Editing a minibinder against a bacterial thioredoxin-type protein

A tyrosine, set in a helix among charged and hydrophobic neighbors, marks the binding site on this target, a thiol-disulfide isomerase or thioredoxin from Gammaproteobacteria. The binder was a 74-residue miniprotein. Every structure and binding effect described here was computed, not measured.

Target sequence: MSQNFRNKLMCIGLLIGCIFNSYADQAKSAAADFTLKSQSGENLRLQEMRGEVVLINFWASWCGPCRQEMPYLEKIQQKYHDLGFTVLGINVEEDSTAAKALLKELSVSFPILFDDKNTVSEMYKVDAMPMTVLVDRDGYQRYLHRGYQSGDEVKYQKIIKALLRE

Starting binder sequence: GIDLLPFVRDFFLDFEFDNANNAEERHRKHERVVEIFERGDDEALRRFLEENFSEEKREAAMRQFQEFKRRRAQ

This is the structural model for those sequences.
């Protein structure tokens, strides 16, 4: 085999690798941006959270599985927050009175945002309660989970750790 | 110059604290590890590992720290 043929094969291999990496990046779907008012009264915008891995959790006070999941989301928040991770709990209720009463009982440390006009829940096509979306440090949606069953939080932690390592 | 933050992040992702019970305690331990990595202090890390990790994890954690120090020195 001539030296020129061997050299061509090495160059072709490197070019193919670069192309594949570019395609993988282009397959990502950008998480829709939003601004919502938090429980503390401040506005929070998803686009301003670049550099963090974000778990978006759509929930309602009348939702039993949402209530079951929230203590586990708080444990995940506590575990990874200092490593660049934040849970956003987006309440979908037009009237926030029951949600605020529940939050006094649960005592979560992550931001709770109120989507009282359902603009963000419609944008994200929320069709299950709860619904969880994981967003990477660059703002791309990487995972979507509908509903909650005991043990699903283990799946979340696996993906969160992988995204934090990126 | 190597950025410290990715190494400390990876350390916490690889070695979960056996005895952290709340966010305040976890934050204090995180700050202490950052200081240890900044100083490159072998003895401080060894003491920290004895206080916070099972024996199984300690050797692997020390190896990861030595790798960080080698890369920083380059």
């Amino acid at each position: 085999m001539s030296q020129n043929f061997r050299n061509k094969l090495m160059c072709i291999g490197l070019l193919i690798g670069c192309i594949f990496n570019s395609y993988a990046d282009q397959a990502k779907s950008a998480a829709a941006d939003f601004t919502l008012k938090s429980q503390s009264g401040e506005n929070l915008r998803l686009q301003e959270m670049r550099g963090e891995v974000v778990l978006i959790n759509f929930w309602a006070s009348w939702c039993g599985p949402c209530r079951q999941e929230m203590p586990y989301l708080e444990k995940i928040q506590q575990k990874y927050h200092d490593l660049g991770f934040t849970v956003l709990g987006i309440n979908v209720e037009e009237d926030s009175t029951a949600a605020k009463a529940l939050l006094k009982e649960l005592s979560v440390s992550f931001p709770i945002l109120f989507d009282d006009k359902n603009t963000v829940s419609e944008m994200y096509k929320v069709d299950a309660m709860p619904m969880t979306v994981l967003v990477d440090r660059d703002g791309y949606q990487r995972y979507l989970h509908r509903g909650y069953q005991s043990g699903d939080e283990v799946k979340y932690q696996k993906i969160i750790k992988a995204l934090l390592r990126e | 110059g190597i950025d410290l933050l990715p190494f400390v992040r990876d350390f916490f992702l690889d070695f979960e604290f056996d005895n952290a019970n709340n966010a305040e305690e976890r934050h204090r331990k995180h700050e202490r590890v950052v200081e240890i990595f900044e100083r490159g202090d072998d003895e401080a890390l060894r003491r920290f590992l004895e206080e916070n990790f099972s024996e199984e994890k300690r050797e692997a954690a020390m190896r990861q720290f030595q790798e960080f120090k080698r890369r920083r020195a380059q």

The binder's first helix lay against the target's Tyr80, Leu83, Lys161, Leu164 and Arg165, while its second helix met Gln78, Lys79 and Asp82. Each design was made from the best so far, called the current lead, and compared with it.

Design 1. R9D and R26S replaced two binder arginines. Arg9 had packed against the target's Leu164 and Arg165 and hydrogen-bonded to their backbone, close to the like charge of Arg137. Arg26 had rested on Lys79 and hydrogen-bonded to the Gln78 backbone. If these edits were made, the model indicated, binding would probably be compromised. No reliable pose emerged. The shorter side chains may have lacked the necessary reach, but their effects could not be separated.

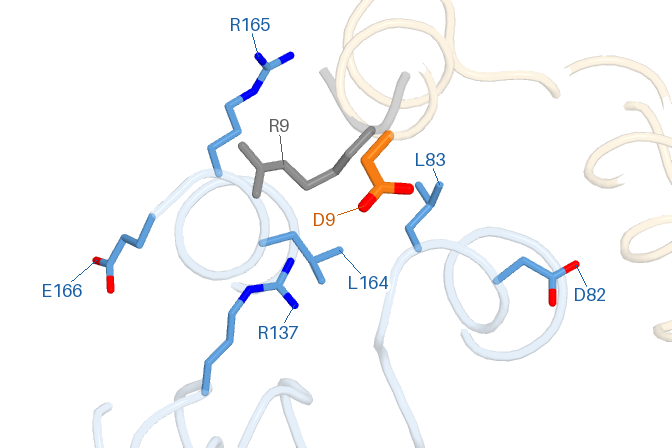
R9D is shown near the target's Arg137, Leu164 and Arg165, with the old side chain gray, the new one orange and target residues blue. The close-ups each come from a single predicted structure, whose polar contacts are dashed; only those that persist from model to model count as bonds in the text.

Design 2. L13F changed the binder leucine that nestled among the target's Tyr80, Leu83, Lys161, Leu164 and Arg165. Should this edit be adopted, the prediction ran, the target would be held more weakly. The binder could not be placed with confidence. Phenylalanine is hydrophobic too, so the likely problem was the size and shape of its rigid ring.

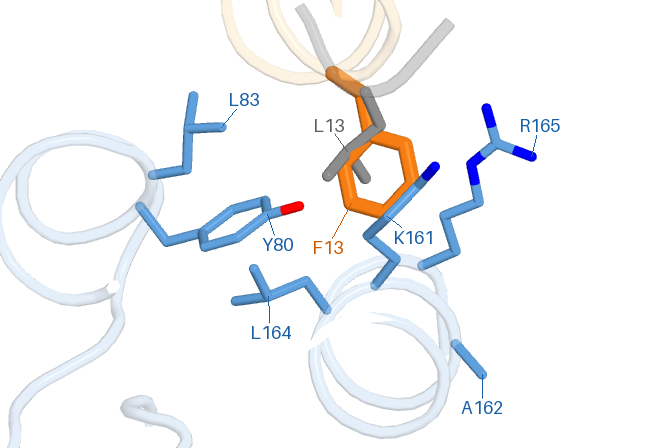
L13F is shown among the target's Tyr80, Leu83, Lys161, Leu164 and Arg165.

Design 3. R9V altered only the binder's Arg9, which touched the target's Leu164 and Arg165 and lay near Arg137. Following this edit, predicted binding was essentially unaltered, and the current lead stayed. Val9 still packed against Leu164, but the backbone hydrogen bonds were gone, and the binder's Glu16 stopped packing on Lys79. Relief from repulsion by Arg137 may have offset these losses.

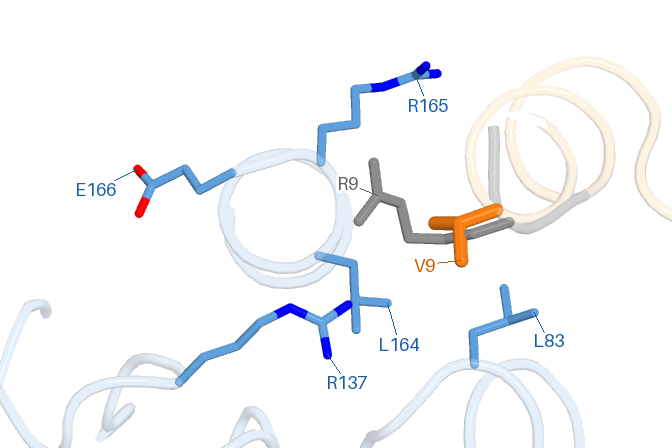
R9V is shown beside the target's Arg137, Leu164 and Arg165.

Design 4. F12S and R26K changed the binder's Phe12, which leaned on the target's Leu83, and Arg26, which contacted Gln78 and Lys79. If both were introduced, binding would probably be impaired, and the model settled on no clear arrangement. Serine offers little surface to a leucine, and lysine keeps arginine's charge without its broad hydrogen-bonding group. Either could have been responsible.

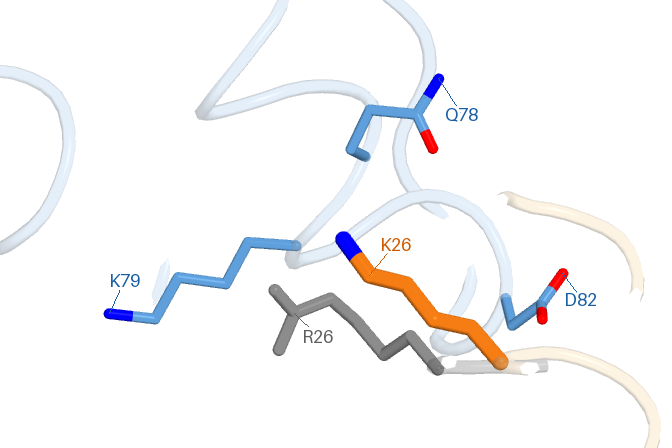
R26K is shown with the target's Gln78, Lys79 and Asp82.

Design 5. D10Q and E16D changed two acidic binder residues. Asp10 had only grazed the target's Arg165, while Glu16, in a loop, had packed against Lys79 and formed a salt bridge with it. Should the pair be adopted, a looser hold on the target would be expected. The pose became uncertain. Aspartate is one carbon shorter than glutamate and may have reached Lys79 poorly, although the charge lost at position 10 could also have mattered.

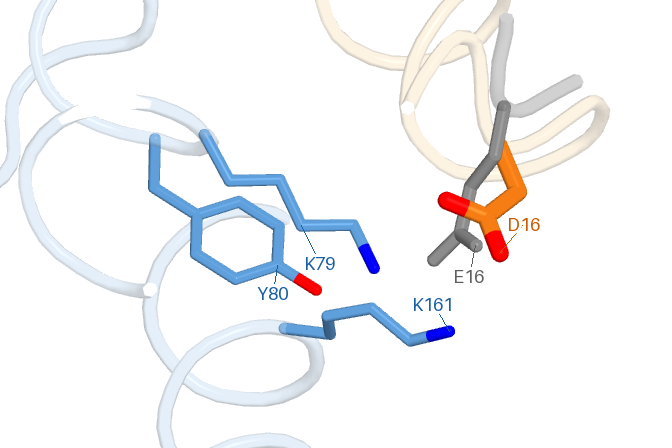
E16D, overlaid on the earlier design's pose, is shown near the target's Lys79, Tyr80 and Lys161.

Design 6. R26K and H27T altered neighbors in the binder's second helix, where Arg26 met the target's Gln78 and Lys79 and His27 lay against Asp82. Following these edits, computed binding was reduced, with no dependable pose. Threonine may have been too short to cover Asp82. However, both designs containing Lys26 had now fallen behind, so the lysine was also a possible cause.

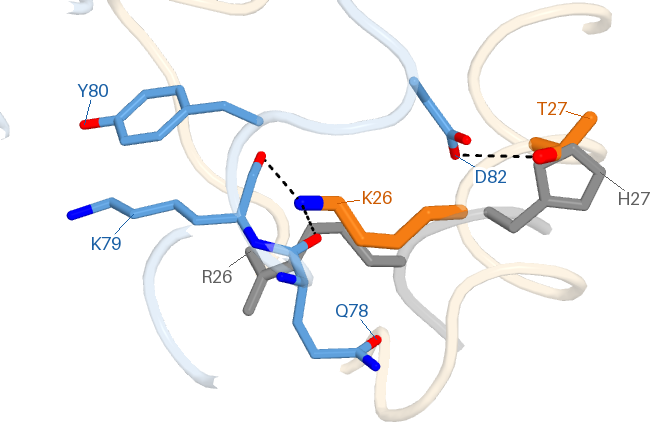
R26K and H27T are shown facing the target's Gln78, Lys79, Tyr80 and Asp82.

Design 7. F12M put methionine in place of the binder's Phe12, which packed against the target's Leu83. If this edit were made, binding would probably be improved, and the design became the current lead. Met12 kept the Leu83 contact, and hydrogen bonds appeared from the binder's Glu16 to Tyr80 and from its His30 to Asp82. A hydrophobic side chain slimmer than a ring may have let the surrounding interface settle more closely.

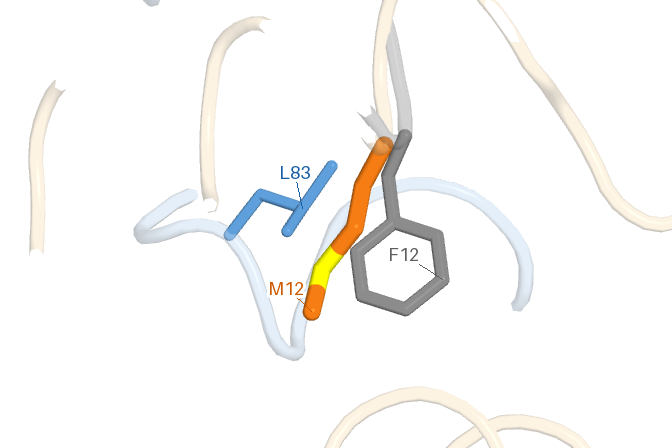
F12M is shown against the target's Leu83.

Design 8. R9G and L13V shortened the binder's Arg9, which lay on the target's Leu164 and Arg165, and Leu13, which occupied the patch between Tyr80 and Leu164. Should these edits be adopted, the model suggested, the target would be held much more weakly. No trustworthy complex was found. Valine may have underfilled the patch, while glycine removes side-chain packing and tends to destabilize helices.

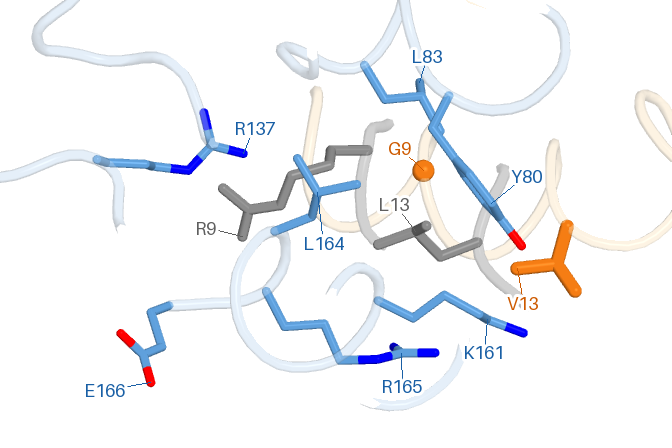
L13V and R9G, overlaid on the earlier pose, are shown with the target's Tyr80, Leu83, Arg137, Leu164 and Arg165.

Design 9. L13D and E16R changed the binder's Leu13, in the patch beside the target's Tyr80, and Glu16, which in the current lead formed salt bridges with Lys79 and Lys161 and a hydrogen bond with Tyr80. Following these edits, predicted binding was sharply reduced and the binder's position was unresolved. Both were plausible causes, since aspartate would bring charge into a hydrophobic contact and arginine would face positively charged lysines.

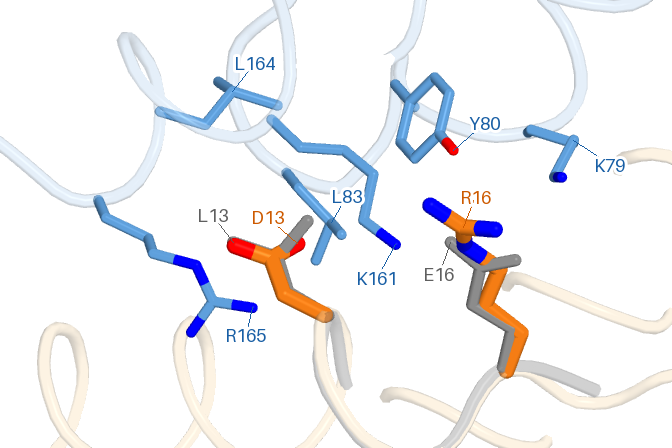
L13D and E16R, overlaid on the earlier pose, are shown near the target's Lys79, Tyr80, Leu83 and Lys161.

Design 10. D10E and E16M replaced the binder's Asp10, at the fringe of the target's Arg165, and Glu16, the partner of Lys79, Tyr80 and Lys161. If both were made, binding would probably be severely compromised. The model gave no convincing pose. Position 10 kept its charge whereas methionine cannot form salt bridges, making position 16 the likelier, though unproven, cause.

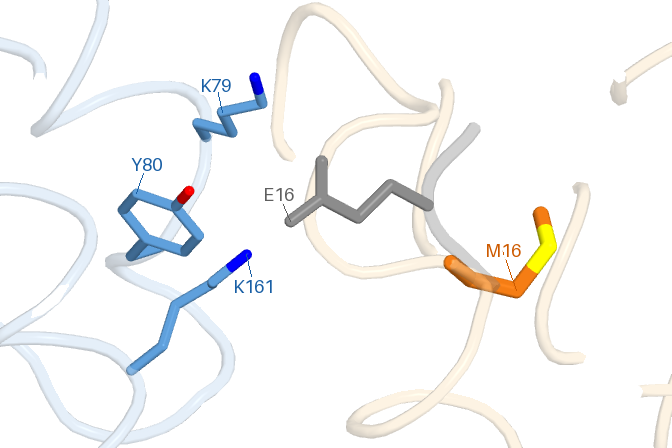
E16M is shown near the target's Lys79, Tyr80 and Lys161.

Design 11. R26Y and A60G changed the binder's Arg26, which touched the target's Lys79 and the Gln78 backbone, and Ala60, which had no lasting target contact. Should these edits be adopted, a tighter hold would be expected, and both were carried into the current lead. Tyr26 packed against Gln78 and Lys79 without the old hydrogen bond, while the binder's His30 lost a contact with Leu83. A flat, uncharged ring may suit those long side chains, but Gly60, though still without a steady contact, could have contributed indirectly.

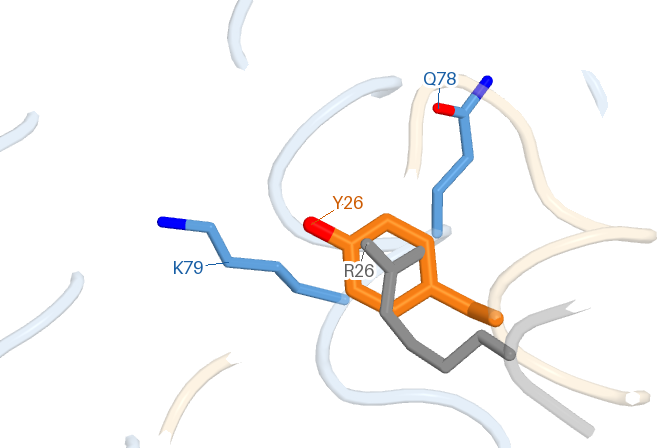
R26Y is shown against the target's Gln78 and Lys79.

Design 12. L13Q replaced the binder's Leu13, which packed into the patch around the target's Tyr80 and Leu164 and now also hydrogen-bonded to Lys161 through its backbone. Following this edit, computed binding was greatly reduced, with no well-defined pose. Glutamine is near leucine in size, so its polar amide was probably a poor match for this hydrophobic spot.

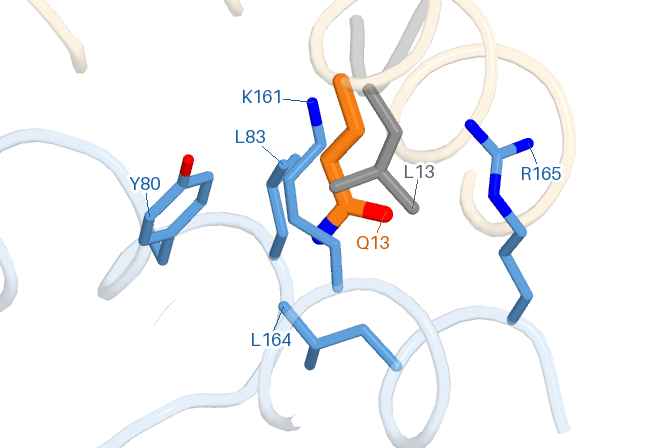
L13Q, overlaid on the earlier pose, is shown among the target's Tyr80, Leu83, Lys161, Leu164 and Arg165.

Design 13. D10G and Y26I changed the binder's Asp10, which in the current lead formed a salt bridge with the target's Arg165, and Tyr26, which covered Gln78 and Lys79. If these edits were made, binding would probably be much weaker. Gly10 and Ile26 only brushed those partners, and the binder's Arg9 lost its contacts with Arg165. Its Ala23 gained a backbone hydrogen bond to Gln78, and His30 touched Leu83 again. These gains apparently could not offset the combined losses.

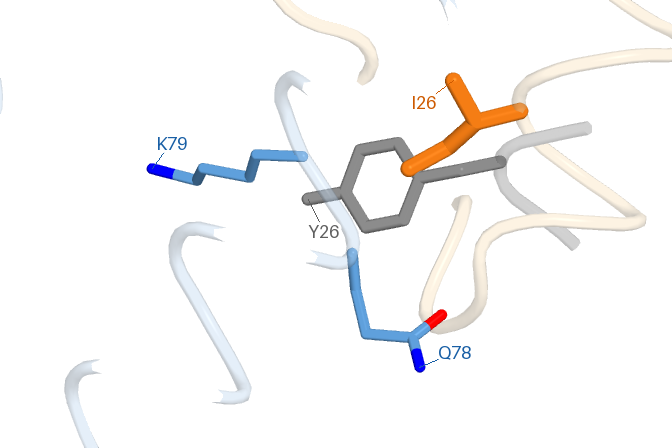
Y26I is shown beside the target's Gln78 and Lys79.

Design 14. E16D and N22L altered two binder loop residues. Glu16 had bonded with the target's Lys79, Tyr80 and Lys161, while Asn22 had scarcely reached Gln78. Should both be adopted, the prediction ran, the target would be held far more weakly. The binder had no reliable placement. As in design 5, the shorter acid may have fallen short of its partners, though leucine could also have disturbed the loop.

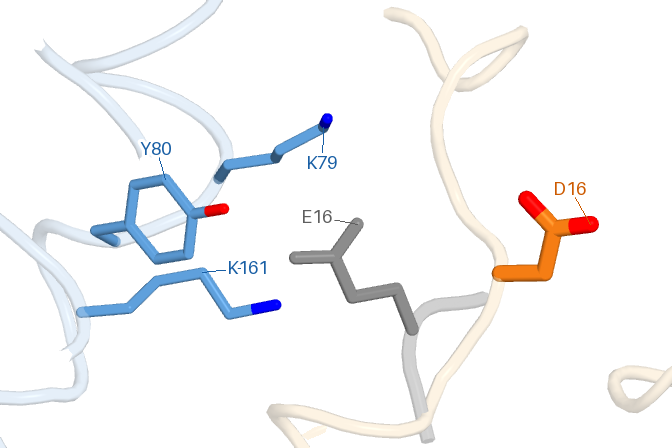
E16D, overlaid on the earlier pose, is shown with the target's Lys79, Tyr80 and Lys161.

Design 15. I2V and M12L changed the binder's Ile2, which made no consistent target contact, and Met12, which rested on the target's Leu83. Following these edits, predicted binding was enhanced, and this design became the current lead. Leu12 still packed against Leu83, Val2 made no steady contact, and the binder's Asp10 lost its salt bridge with Arg165. The contacts did not explain the gain. Leucine may have packed with less loss of flexibility than methionine, but neither edit was tried alone.

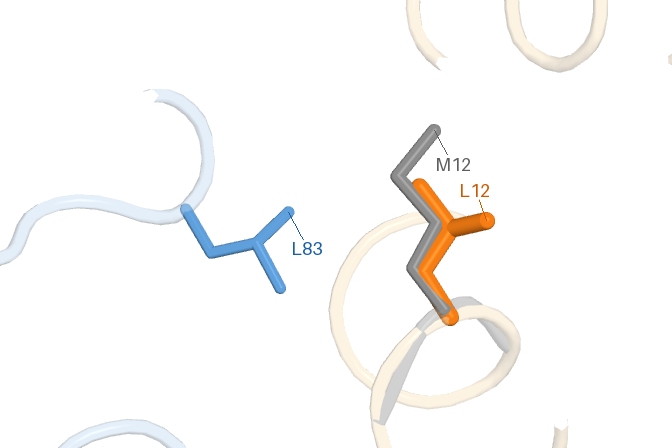
M12L is shown against the target's Leu83.

Design 16. L13E and Y26L replaced the binder's Leu13, seated by the target's Tyr80, Leu83 and Leu164, and Tyr26, lying on Gln78 and Lys79. If both were introduced, binding would probably be heavily compromised. No credible pose remained. The nearby Lys161 and Arg165 might have seemed to invite an acid at position 13, but burying its charge would be costly. Loss of the ring at position 26 may also have contributed.

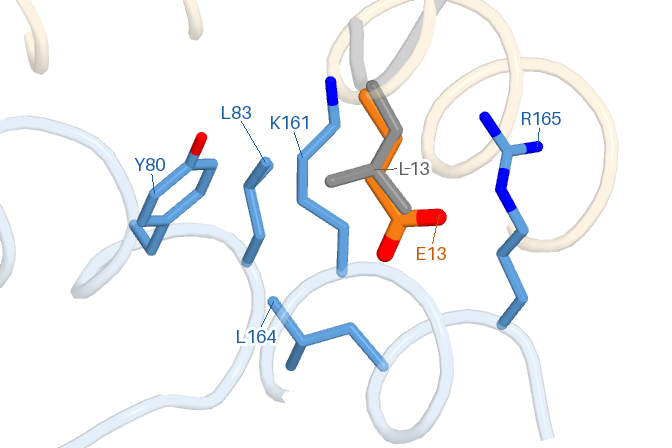
L13E, overlaid on the earlier pose, is shown among the target's Tyr80, Leu83, Lys161, Leu164 and Arg165.

Design 17. Y26D changed only the binder's Tyr26, which packed against the target's Gln78 and Lys79. Should this edit be adopted, a much weaker hold would be expected. Asp26 made no sustained target contact, although the binder's Glu16 regained its packing on Lys79. The position apparently needed reach and packing surface more than a charge opposite to the lysine's.

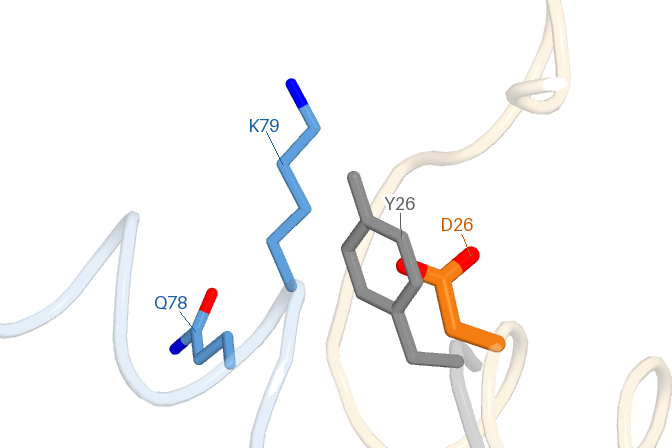
Y26D is shown near the target's Gln78 and Lys79.

The best design overall was design 15, which differed from the start by I2V, F12L, R26Y and A60G. It was predicted to bind far better than the starting binder, and its interface was modelled with confidence.

Final binder sequence: GVDLLPFVRDFLLDFEFDNANNAEEYHRKHERVVEIFERGDDEALRRFLEENFSEEKREGAMRQFQEFKRRRAQ

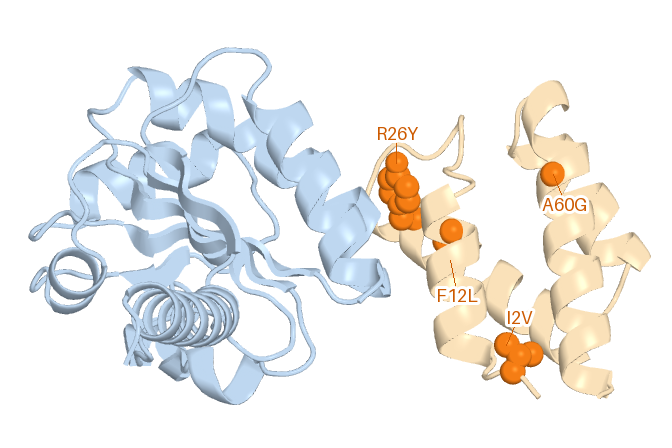
The final complex is shown with the target pale blue, the binder pale orange and the side chains that differ from the start as orange spheres.

Against this target, the predictions favored keeping leucine at binder position 13, packed among the target's Tyr80, Leu83, Lys161, Leu164 and Arg165. At binder position 12 they favored a non-aromatic hydrophobic residue, methionine or leucine, against Leu83. At position 16 they favored glutamate, long enough to bridge Lys79 and Lys161 and hydrogen-bond to Tyr80, although it was never edited alone. At position 26, tyrosine lying across Gln78 and Lys79 featured in the best designs.

The final model also paired the binder's Asp14 with the target's Arg165, and its His27 and His30 with Asp82, but none of these was tested individually. Binder position 9 accepted either arginine or valine against Leu164, and the salt bridge from Asp10 appeared dispensable.

The predictions argued against aromatic or polar replacements for the binder's Leu13 and against aspartate at position 26. Less certainly, because the edits came in pairs, they discouraged valine or an acid at position 13, serine at 12, a shortened, neutral or positive side chain at 16, and serine, lysine, isoleucine or leucine at 26.